Q: The target is the bacterial Activator of Hsp90 ATPase homologue 1/2-like C-terminal domain-containing protein.

Target sequence: MAEHAARHQVCVRHTIGAPAAEVFDAWLDANLLAQWMKTRAFTHATAECDAREGGAFEIVMHAPDGAIHHSGQYLTIDRPHKLVFTWRSPATGQRDSLVTVEFFGHAGSTEVVVTHRQLPGQTYESHIDGWGDVLILLAQLLPH

Starting nanobody, numbered sequentially along the chain: EVQLVESGGGLVQAGGSLRLSCVASGITPLSPFLAWYRQPPGNERDWVATILGGEAFYADSVKGRFTVSRDNAKNTLYLQMNSLEPEDTATYYCWDANREIWGQGTLVTVSS

Predicted complex (target, then binder):
């Protein structure tokens, strides 16, 4: 039995038709984050980030009847290969969790792999859906 | 009232080691999300290391030399600092990210 059973994490993949550095940078630019970091339940997002290791970020997803705050700290910024940050929101029960984003570049396209660990057990499917939504928007924002 | 208290700082020669400790006052346990920061003289506070859920993350400048750990039974956060360099001279602070509280700091001076 593997002690790292997937029950404590989710993994979402998406291929984006843009180079790895461009895709990576969209995770660290507050103006870009505001354009793609929202799930389909929300009309728009706002973001602030201090894009350095140890820096904080906040992303707020807005709907006509409310807003959901997401916050965290950047832990690893290994451009353009890997980003690690913490993630806290109502969907994590206001508990801190870990997100690893890996970027695998292939001839002008990038496979993005989001691994979200230390999640409360009941939230796995909603986080799969949420990451899927935002990665689709990121793919639509890029390429140009 | 919760206060964080750092200890273990002092004067050490380059190449030496120190272990810093951070404890919470009273019976309140430390949060799962803890970090060490440092403030070199005349500079801003810089991130050093974070521990969350038993996993540790380090700034590039300390990777391989510093180790963050926690002892839940003692309610204590540690920073083991090896191969110290003069550039590591700073006041070191622990940070409880969940409560958003800082310790008072402990001074580390590394002489050449």
């Amino acid at each position: 039995m593997a002690e790292h059973a997937a029950r404590h994490q989710v993994c979402v993949r998406h291929t984006i038709g843009a180079p790895a550095a461009e895709v990576f940078d969209a995770w660290l630019d507050a103006n870009l984050l505001a354009q793609w970091m929202k799930t389909r339940a929300f009309t728009h997002a706002t973001a602030e980030c201090d894009a350095r290791e140890g820096g904080a970020f906040e992303i707020v997803m807005h709907a006509p009847d409310g807003a959901i705050h997401h916050s965290g700290q950047y832990l690893t910024i290994d451009r353009p290969h890997k980003l690690v940050f913490t993630w806290r929101s109502p969907a994590t029960g206001q508990r801190d969790s870990l997100v690893t984003v890996e970027f695998f570049g292939h001839a002008g396209s990038t496979e993005v792999v989001v691994t979200h660990r230390q999640l409360p057990g009941q939230t796995y499917e909603s986080h799969i859906d949420g990451w899927g939504d935002v990665l689709i928007l990121l793919a639509q924002l890029l390429p140009h | 009232e919760v206060q964080l208290v750092e200890s273990g700082g002092g004067l050490v020669q380059a190449g030496g080691s120190l272990r810093l400790s951070c404890v919470a006052s009273g019976i309140t346990p430390l949060s799962p999300f803890l970090a060490w920061y440092r403030q070199p003289p005349g500079n801003e506070r810089d991130w050093v290391a974070t521990i969350l859920g038993g996993e540790a993350f380090y700034a590039d400048s300390v990777k391989g030399r510093f180790t963050v750990s926690r002892d839940n039974a003692k309610n204590t956060l540690y920073l083991q600092m090896n191969s110290l360099e003069p550039e590591d001279t700073a006041t070191y602070y622990c940070w409880d990210a969940n409560r958003e509280i800082w310790g008072q700091g402990t001074l580390v001076t590394v002489s050449s």

A: All structures and binding changes here are computed predictions, unconfirmed by measurement.

Q: The first trial makes G53F and E55T in CDR2. Binder Gly53 grazes target Gln118, while Glu55 hydrogen-bonds to that glutamine and forms a salt bridge with target Arg117. Would you expect the mutations to destabilise the complex?

A: Yes, it is predicted to be greatly destabilised, and the starting design remains the current lead. No reliable binding arrangement emerges. Threonine cannot replace the salt bridge, and phenylalanine may crowd the loop, but their effects cannot be separated.

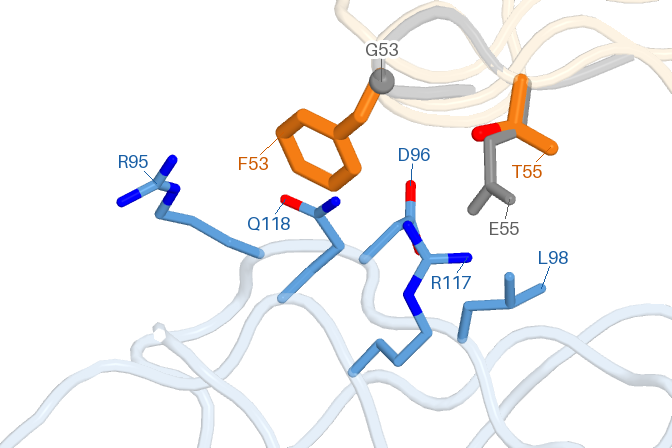
G53F and E55T near target Arg117 and Gln118, with old side chains gray, new ones orange and target residues blue. In every panel, a dashed line is a polar contact in that particular model; the text follows the consensus of the predictions, so the two can differ.

Q: Next come S31P and F57Y. Binder Ser31 in CDR1 has no consistent contact, while Phe57 in CDR2 rests on target Leu75, Val84 and Leu98. Does the binder attach better afterwards?

A: No, it is predicted to attach far less well, and its placement is uncertain. Tyrosine may push a polar hydroxyl into a hydrophobic patch, though the proline could also contribute.

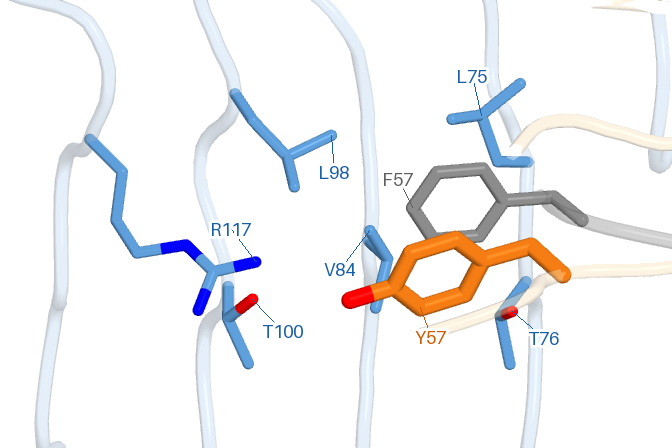
F57Y beside target Leu75, Val84 and Leu98.

Q: Binder Tyr58 in CDR2 only brushes target Glu53. In which direction does Y58Q push binding?

A: Predicted binding stays about where it is, so Tyr58 is kept. Glutamine makes the same marginal contact, suggesting that the aromatic ring contributes little to the interface.

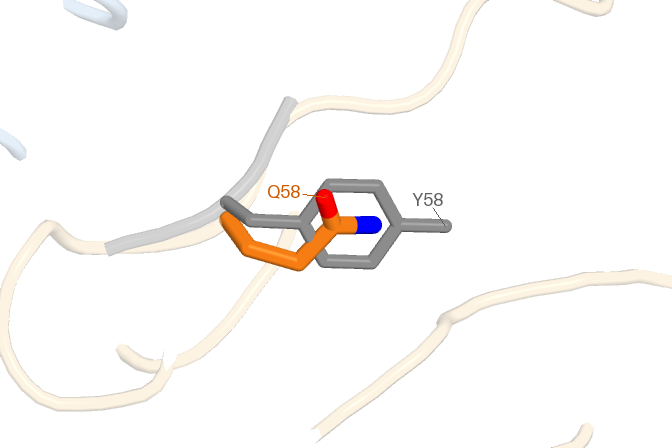
Y58Q, with no target residue close enough to be drawn.

Q: Binder Leu52 in CDR2 lies against target Thr86, Asp96 and Leu98, and its backbone hydrogen-bonds to Gln118. How should L52D rank against the current lead?

A: Far below it in predicted binding, with no dependable pose. Aspartate probably suffers twice here, removing hydrophobic contact with target Leu98 and bringing a negative charge close to Asp96.

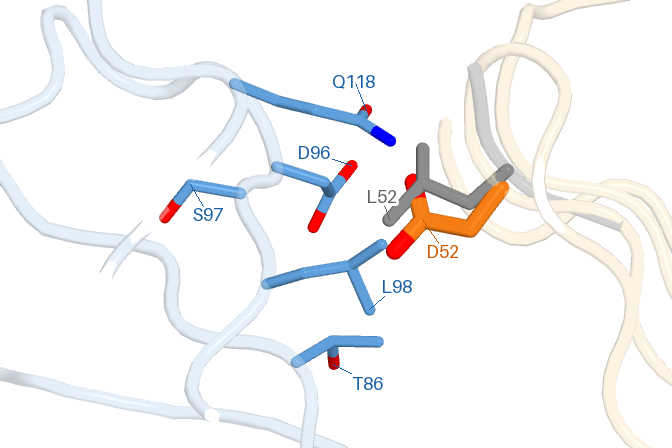
L52D, overlaid on the earlier pose, near target Thr86, Asp96 and Leu98.

Q: Binder Thr50 in CDR2 hydrogen-bonds to target Gln73 and touches Leu75, part of the patch under binder Phe57. Would ordering T50A with F57Y give me a better binder?

A: No, a much worse one is expected, and it cannot be placed with confidence. Alanine gives up the hydroxyl and some packing surface, which may compound a poor fit of tyrosine on the hydrophobic patch.

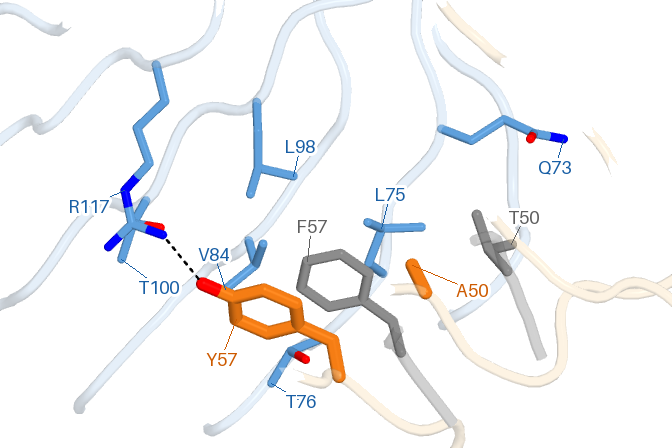
T50A and F57Y near target Gln73, Leu75 and Val84.

Q: Binder Leu52 contacts target Thr86, Asp96, Leu98 and Gln118, while Asn98 in CDR3 skims target Arg88 and Asp96. Is binding worse or better with L52V and N98E?

A: Better, in the prediction, and this becomes the current lead. Val52 sits against target Leu98 and Gln118, and Glu98 makes a backbone hydrogen bond with target Arg95.

The pose also shifts. Binder Phe33 trades target Gln73 for Ser97, and binder Thr50 loses its hydrogen bond to Gln73. In the framework, Trp47 reaches target Gln73 and Lys63 forms a salt bridge with target Glu53. The shorter valine may let the binder settle differently, and glutamate may suit the nearby arginines, but this trial isolates neither.

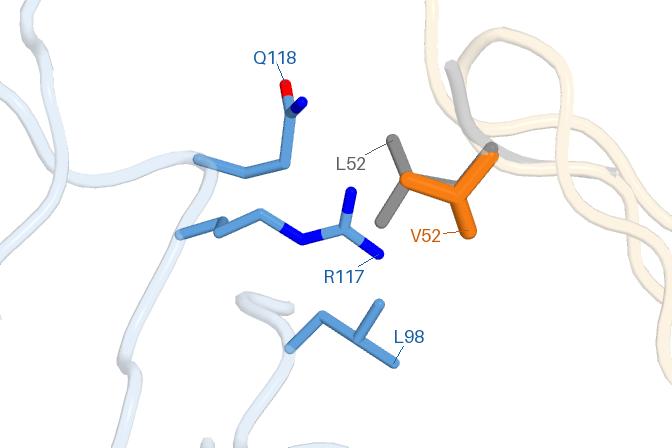
L52V near target Leu98, Arg117 and Gln118, with the old binder overlaid on the new pose.

Q: Binder Val52 now touches target Leu98 and Gln118, and Phe57 covers target Leu75 and Val84. Would you expect V52L with F57Y to destabilise the complex?

A: Yes, severely, according to the prediction, which yields no trustworthy pose. Leucine may oppose the shifted fit, and the tyrosine hydroxyl again faces a nonpolar surface.

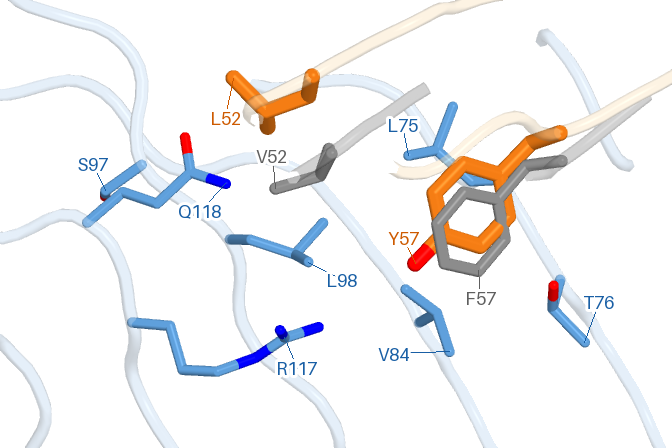
V52L and F57Y near target Leu75, Val84, Leu98 and Gln118.

Q: Starting from those same contacts, does the binder attach better after V52W and F57Y?

A: No, modelled attachment is far weaker, with no clear placement. Tryptophan is plausibly too large for the valine's space. F57Y is a recurring suspect, although it always comes with another mutation.

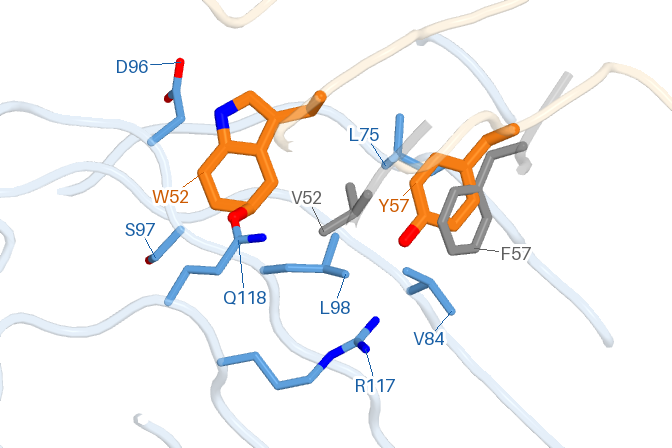
V52W and F57Y near target Leu75, Val84, Leu98 and Gln118.

Q: Binder Ala97 in CDR3 makes only glancing contact with target Asp96. In which direction does A97S push binding?

A: Sharply upward in the prediction, so Ser97 joins the current lead. It hydrogen-bonds to target Asp96 and makes a backbone hydrogen bond with target Arg88, while binder Phe33 gains contact with target Gln118. The added hydroxyl probably gives the carboxylate a partner with very little extra bulk, anchoring the loop.

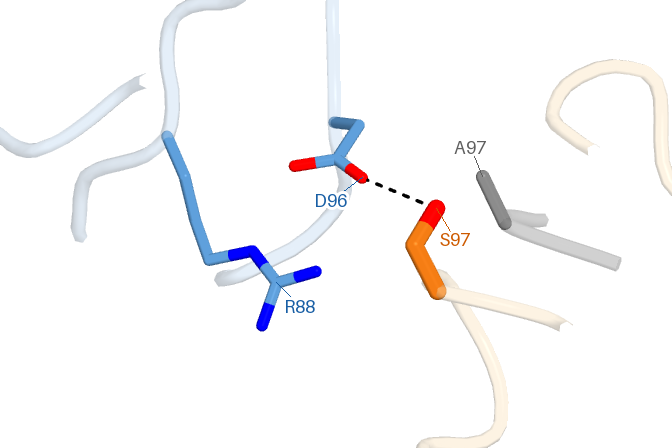
A97S beside target Arg88 and Asp96.

Q: Binder Pro29 in CDR1 has no lasting contact, while binder Ser97 holds target Arg88 and Asp96. How should P29L with S97N rank against the current lead?

A: Far below it in computed binding. Asn97 touches target Asp96 but makes neither hydrogen bond, Leu29 finds no steady partner, and binder Phe33 loses target Leu98. Asparagine may have the wrong reach for this site, and losing proline may loosen CDR1.

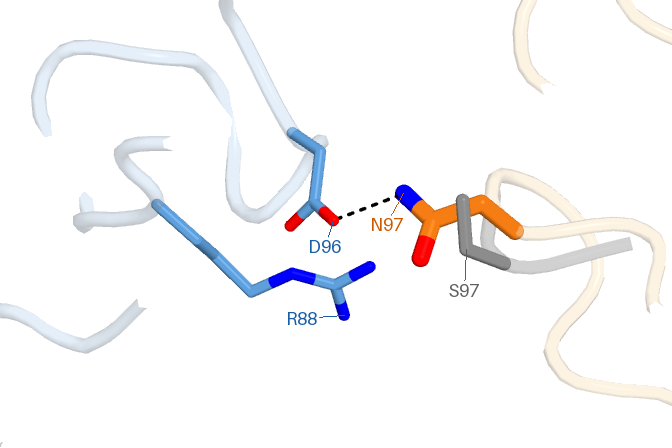
S97N beside target Arg88 and Asp96.

Q: Binder Pro32 in CDR1 lightly touches target Arg7 and Gln118, and binder Ser97 has its bonds to Arg88 and Asp96. Would ordering P32V with S97T give me a better binder?

A: No, a roughly equivalent one is predicted, so neither mutation is kept. Thr97 preserves both hydrogen bonds, and Val32 grazes target Gln118. A small hydroxyl-bearing side chain appears to be what position 97 needs.

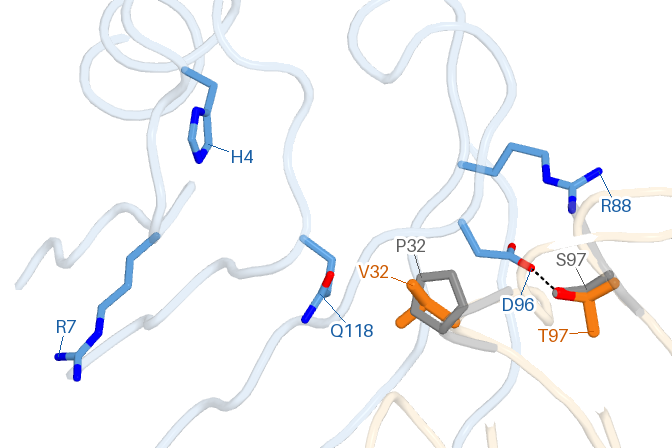
P32V and S97T with target Arg7, Arg88, Asp96 and Gln118.

Q: Binder Ser31 still has no regular partner on the target. Is binding worse or better with S31K?

A: Much worse, as modelled. Lysine finds no partner either, and the current lead's salt bridge between binder Glu98 and target Arg95 disappears. The effect seems indirect, since contacts at position 31 do not explain it.

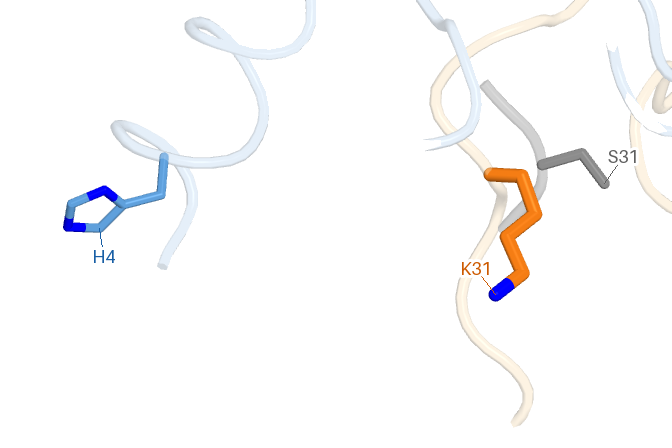
S31K with target His4.

Q: Binder Val52 rests against target Leu98 and Gln118. Would you expect V52L alone to destabilise the complex?

A: Yes, a large destabilisation is predicted. Leucine touches target Asp96 and Leu98 and regains the backbone hydrogen bond to Gln118. Binder Thr50 and Ser97 also gain hydrogen bonds, to target Gln73 and Arg88 respectively. However, binder Phe33 loses target Ser97, Leu98 and Gln118. Valine probably leaves room for that ring to seat, which seems to outweigh the extra hydrogen bonds.

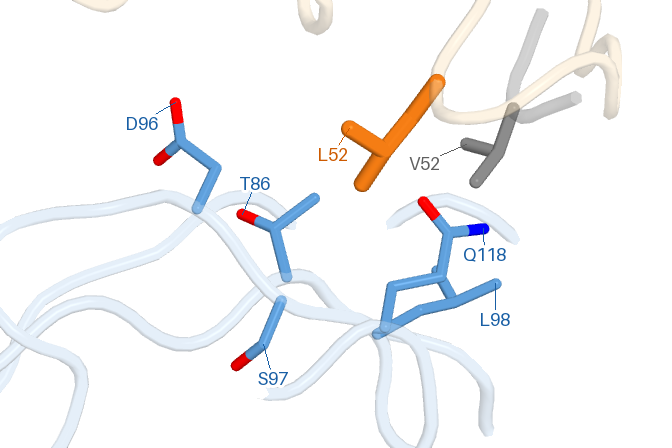
V52L near target Asp96, Leu98 and Gln118.

Q: Binder Glu55 pairs with target Arg117, and Phe57 lies on target Leu75 and Val84. Does the binder attach better after E55K and F57I?

A: No, it is expected to attach far less well, and no convincing pose appears. Lysine likely turns attraction to the arginine into repulsion, while branched isoleucine may cover the patch less well than a flat ring. Either could dominate.

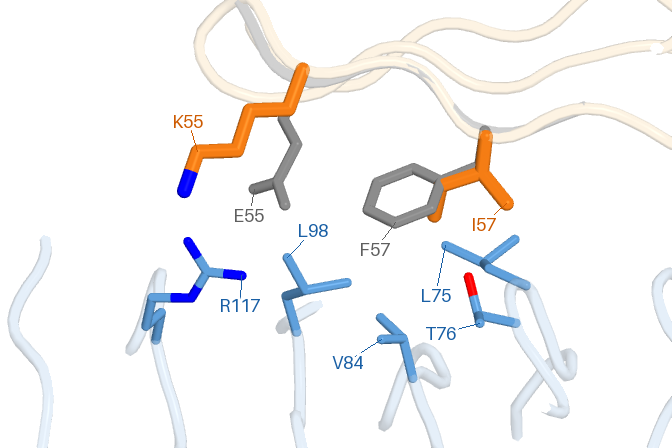
E55K and F57I, overlaid on the earlier pose, near target Leu75, Val84 and Arg117.

Q: Binder Thr50 touches target Leu75, and Val52 meets target Leu98 and Gln118. How should T50V with V52R rank against the current lead?

A: Far below it in predicted binding, with the placement unresolved. Valine resembles threonine in shape, so a long, charged arginine at the compact position 52 is the likelier cause, though that is not isolated.

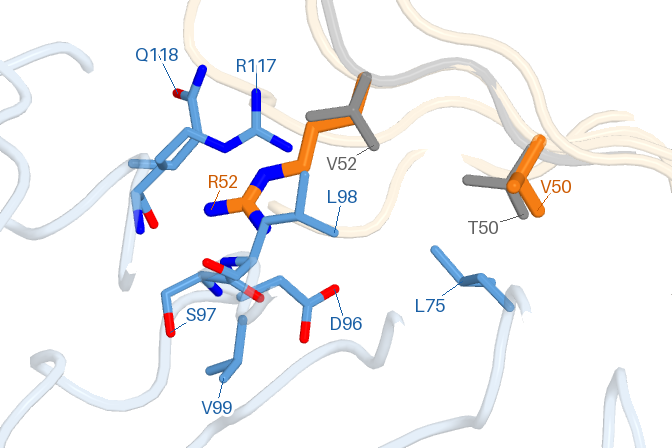
T50V and V52R, overlaid on the earlier pose, near target Leu75, Leu98 and Gln118.

Q: Binder Pro32 brushes target Arg7 and Gln118, and its neighbour Phe33 nestles among target Thr86, Asp96, Ser97, Leu98 and Gln118. Would ordering P32A with F33W give me a better binder?

A: No, the prediction is for a much worse one. Trp33 keeps the same partners, but Ala32 has no steady contact. Binder Tyr37 loses its hydrogen bond to target Gln73, Thr50 leaves target Leu75, and binder Ser97 loses its backbone bond with target Arg88. The larger ring may prop the surfaces apart, or removing proline may reshape the loop.

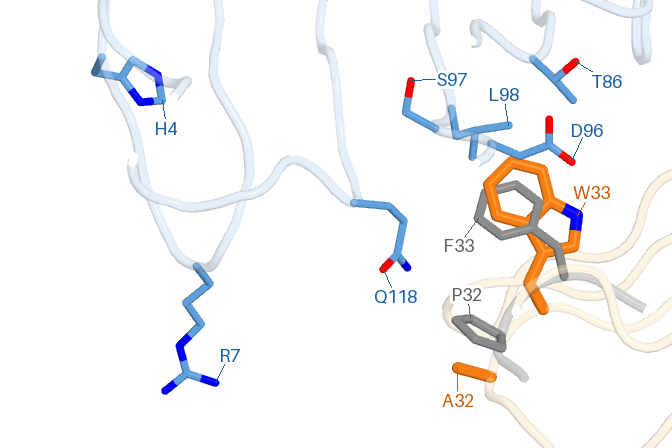
P32A and F33W near target Thr86, Asp96, Leu98 and Gln118.

Q: Neither Ser31 nor Gly53 of the current lead touches the target consistently. Is binding worse or better with S31P and G53D?

A: Better, as computed, and both enter the current lead. Asp53 hydrogen-bonds to target Gln118, while Pro31 has no steady contact. The new bond is a plausible cause, though proline may also help by stiffening CDR1.

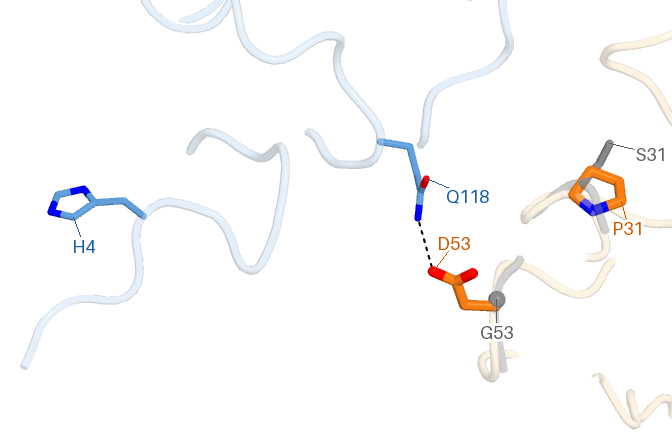
S31P and G53D with target His4 and Gln118.

Q: Which design is best overall?

A: The one carrying S31P, L52V, G53D, A97S and N98E. It is predicted to bind far better than the starting nanobody, with a confidently modelled interface.

Its sequence is: EVQLVESGGGLVQAGGSLRLSCVASGITPLPPFLAWYRQPPGNERDWVATIVDGEAFYADSVKGRFTVSRDNAKNTLYLQMNSLEPEDTATYYCWDSEREIWGQGTLVTVSS

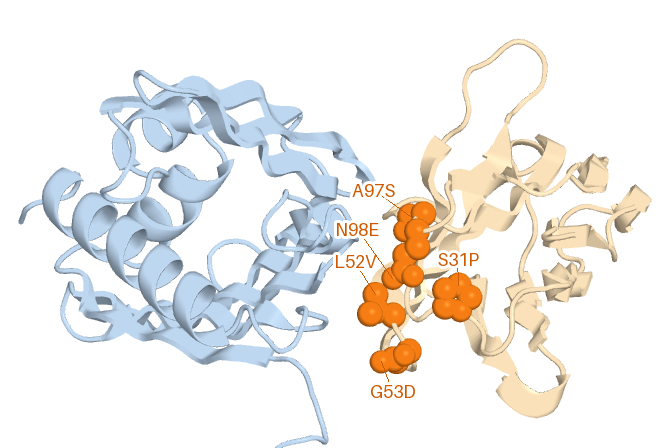
The final complex, with the target pale blue, the binder pale orange and side chains that differ from the start as orange spheres.

Q: What does this target want from a binder?

A: The predictions favor close packing on its exposed strands. Binder Phe57 covers target Leu75, Val84 and Leu98, while Phe33 sits among Thr86, Asp96, Ser97, Leu98 and Gln118, apparently helped by a compact valine at binder position 52. Binder Trp47 and Thr50 add contact with target Leu75, and Tyr37 hydrogen-bonds to target Gln73.

Around that core, they favor serine or threonine at binder position 97 for target Asp96 and Arg88, and Asp53 for target Gln118. Binder Glu55, Glu98 and Glu100 pair with target Arg117, Arg95 and Arg88 respectively, and binder Lys63 with target Glu53.

They disfavor aspartate at binder position 52, leucine there once the pose has shifted, and lysine at 31. On the weaker evidence of paired mutations, they also argue against tryptophan or arginine at 52, tryptophan at 33, asparagine at 97, and replacing Glu55 or Phe57.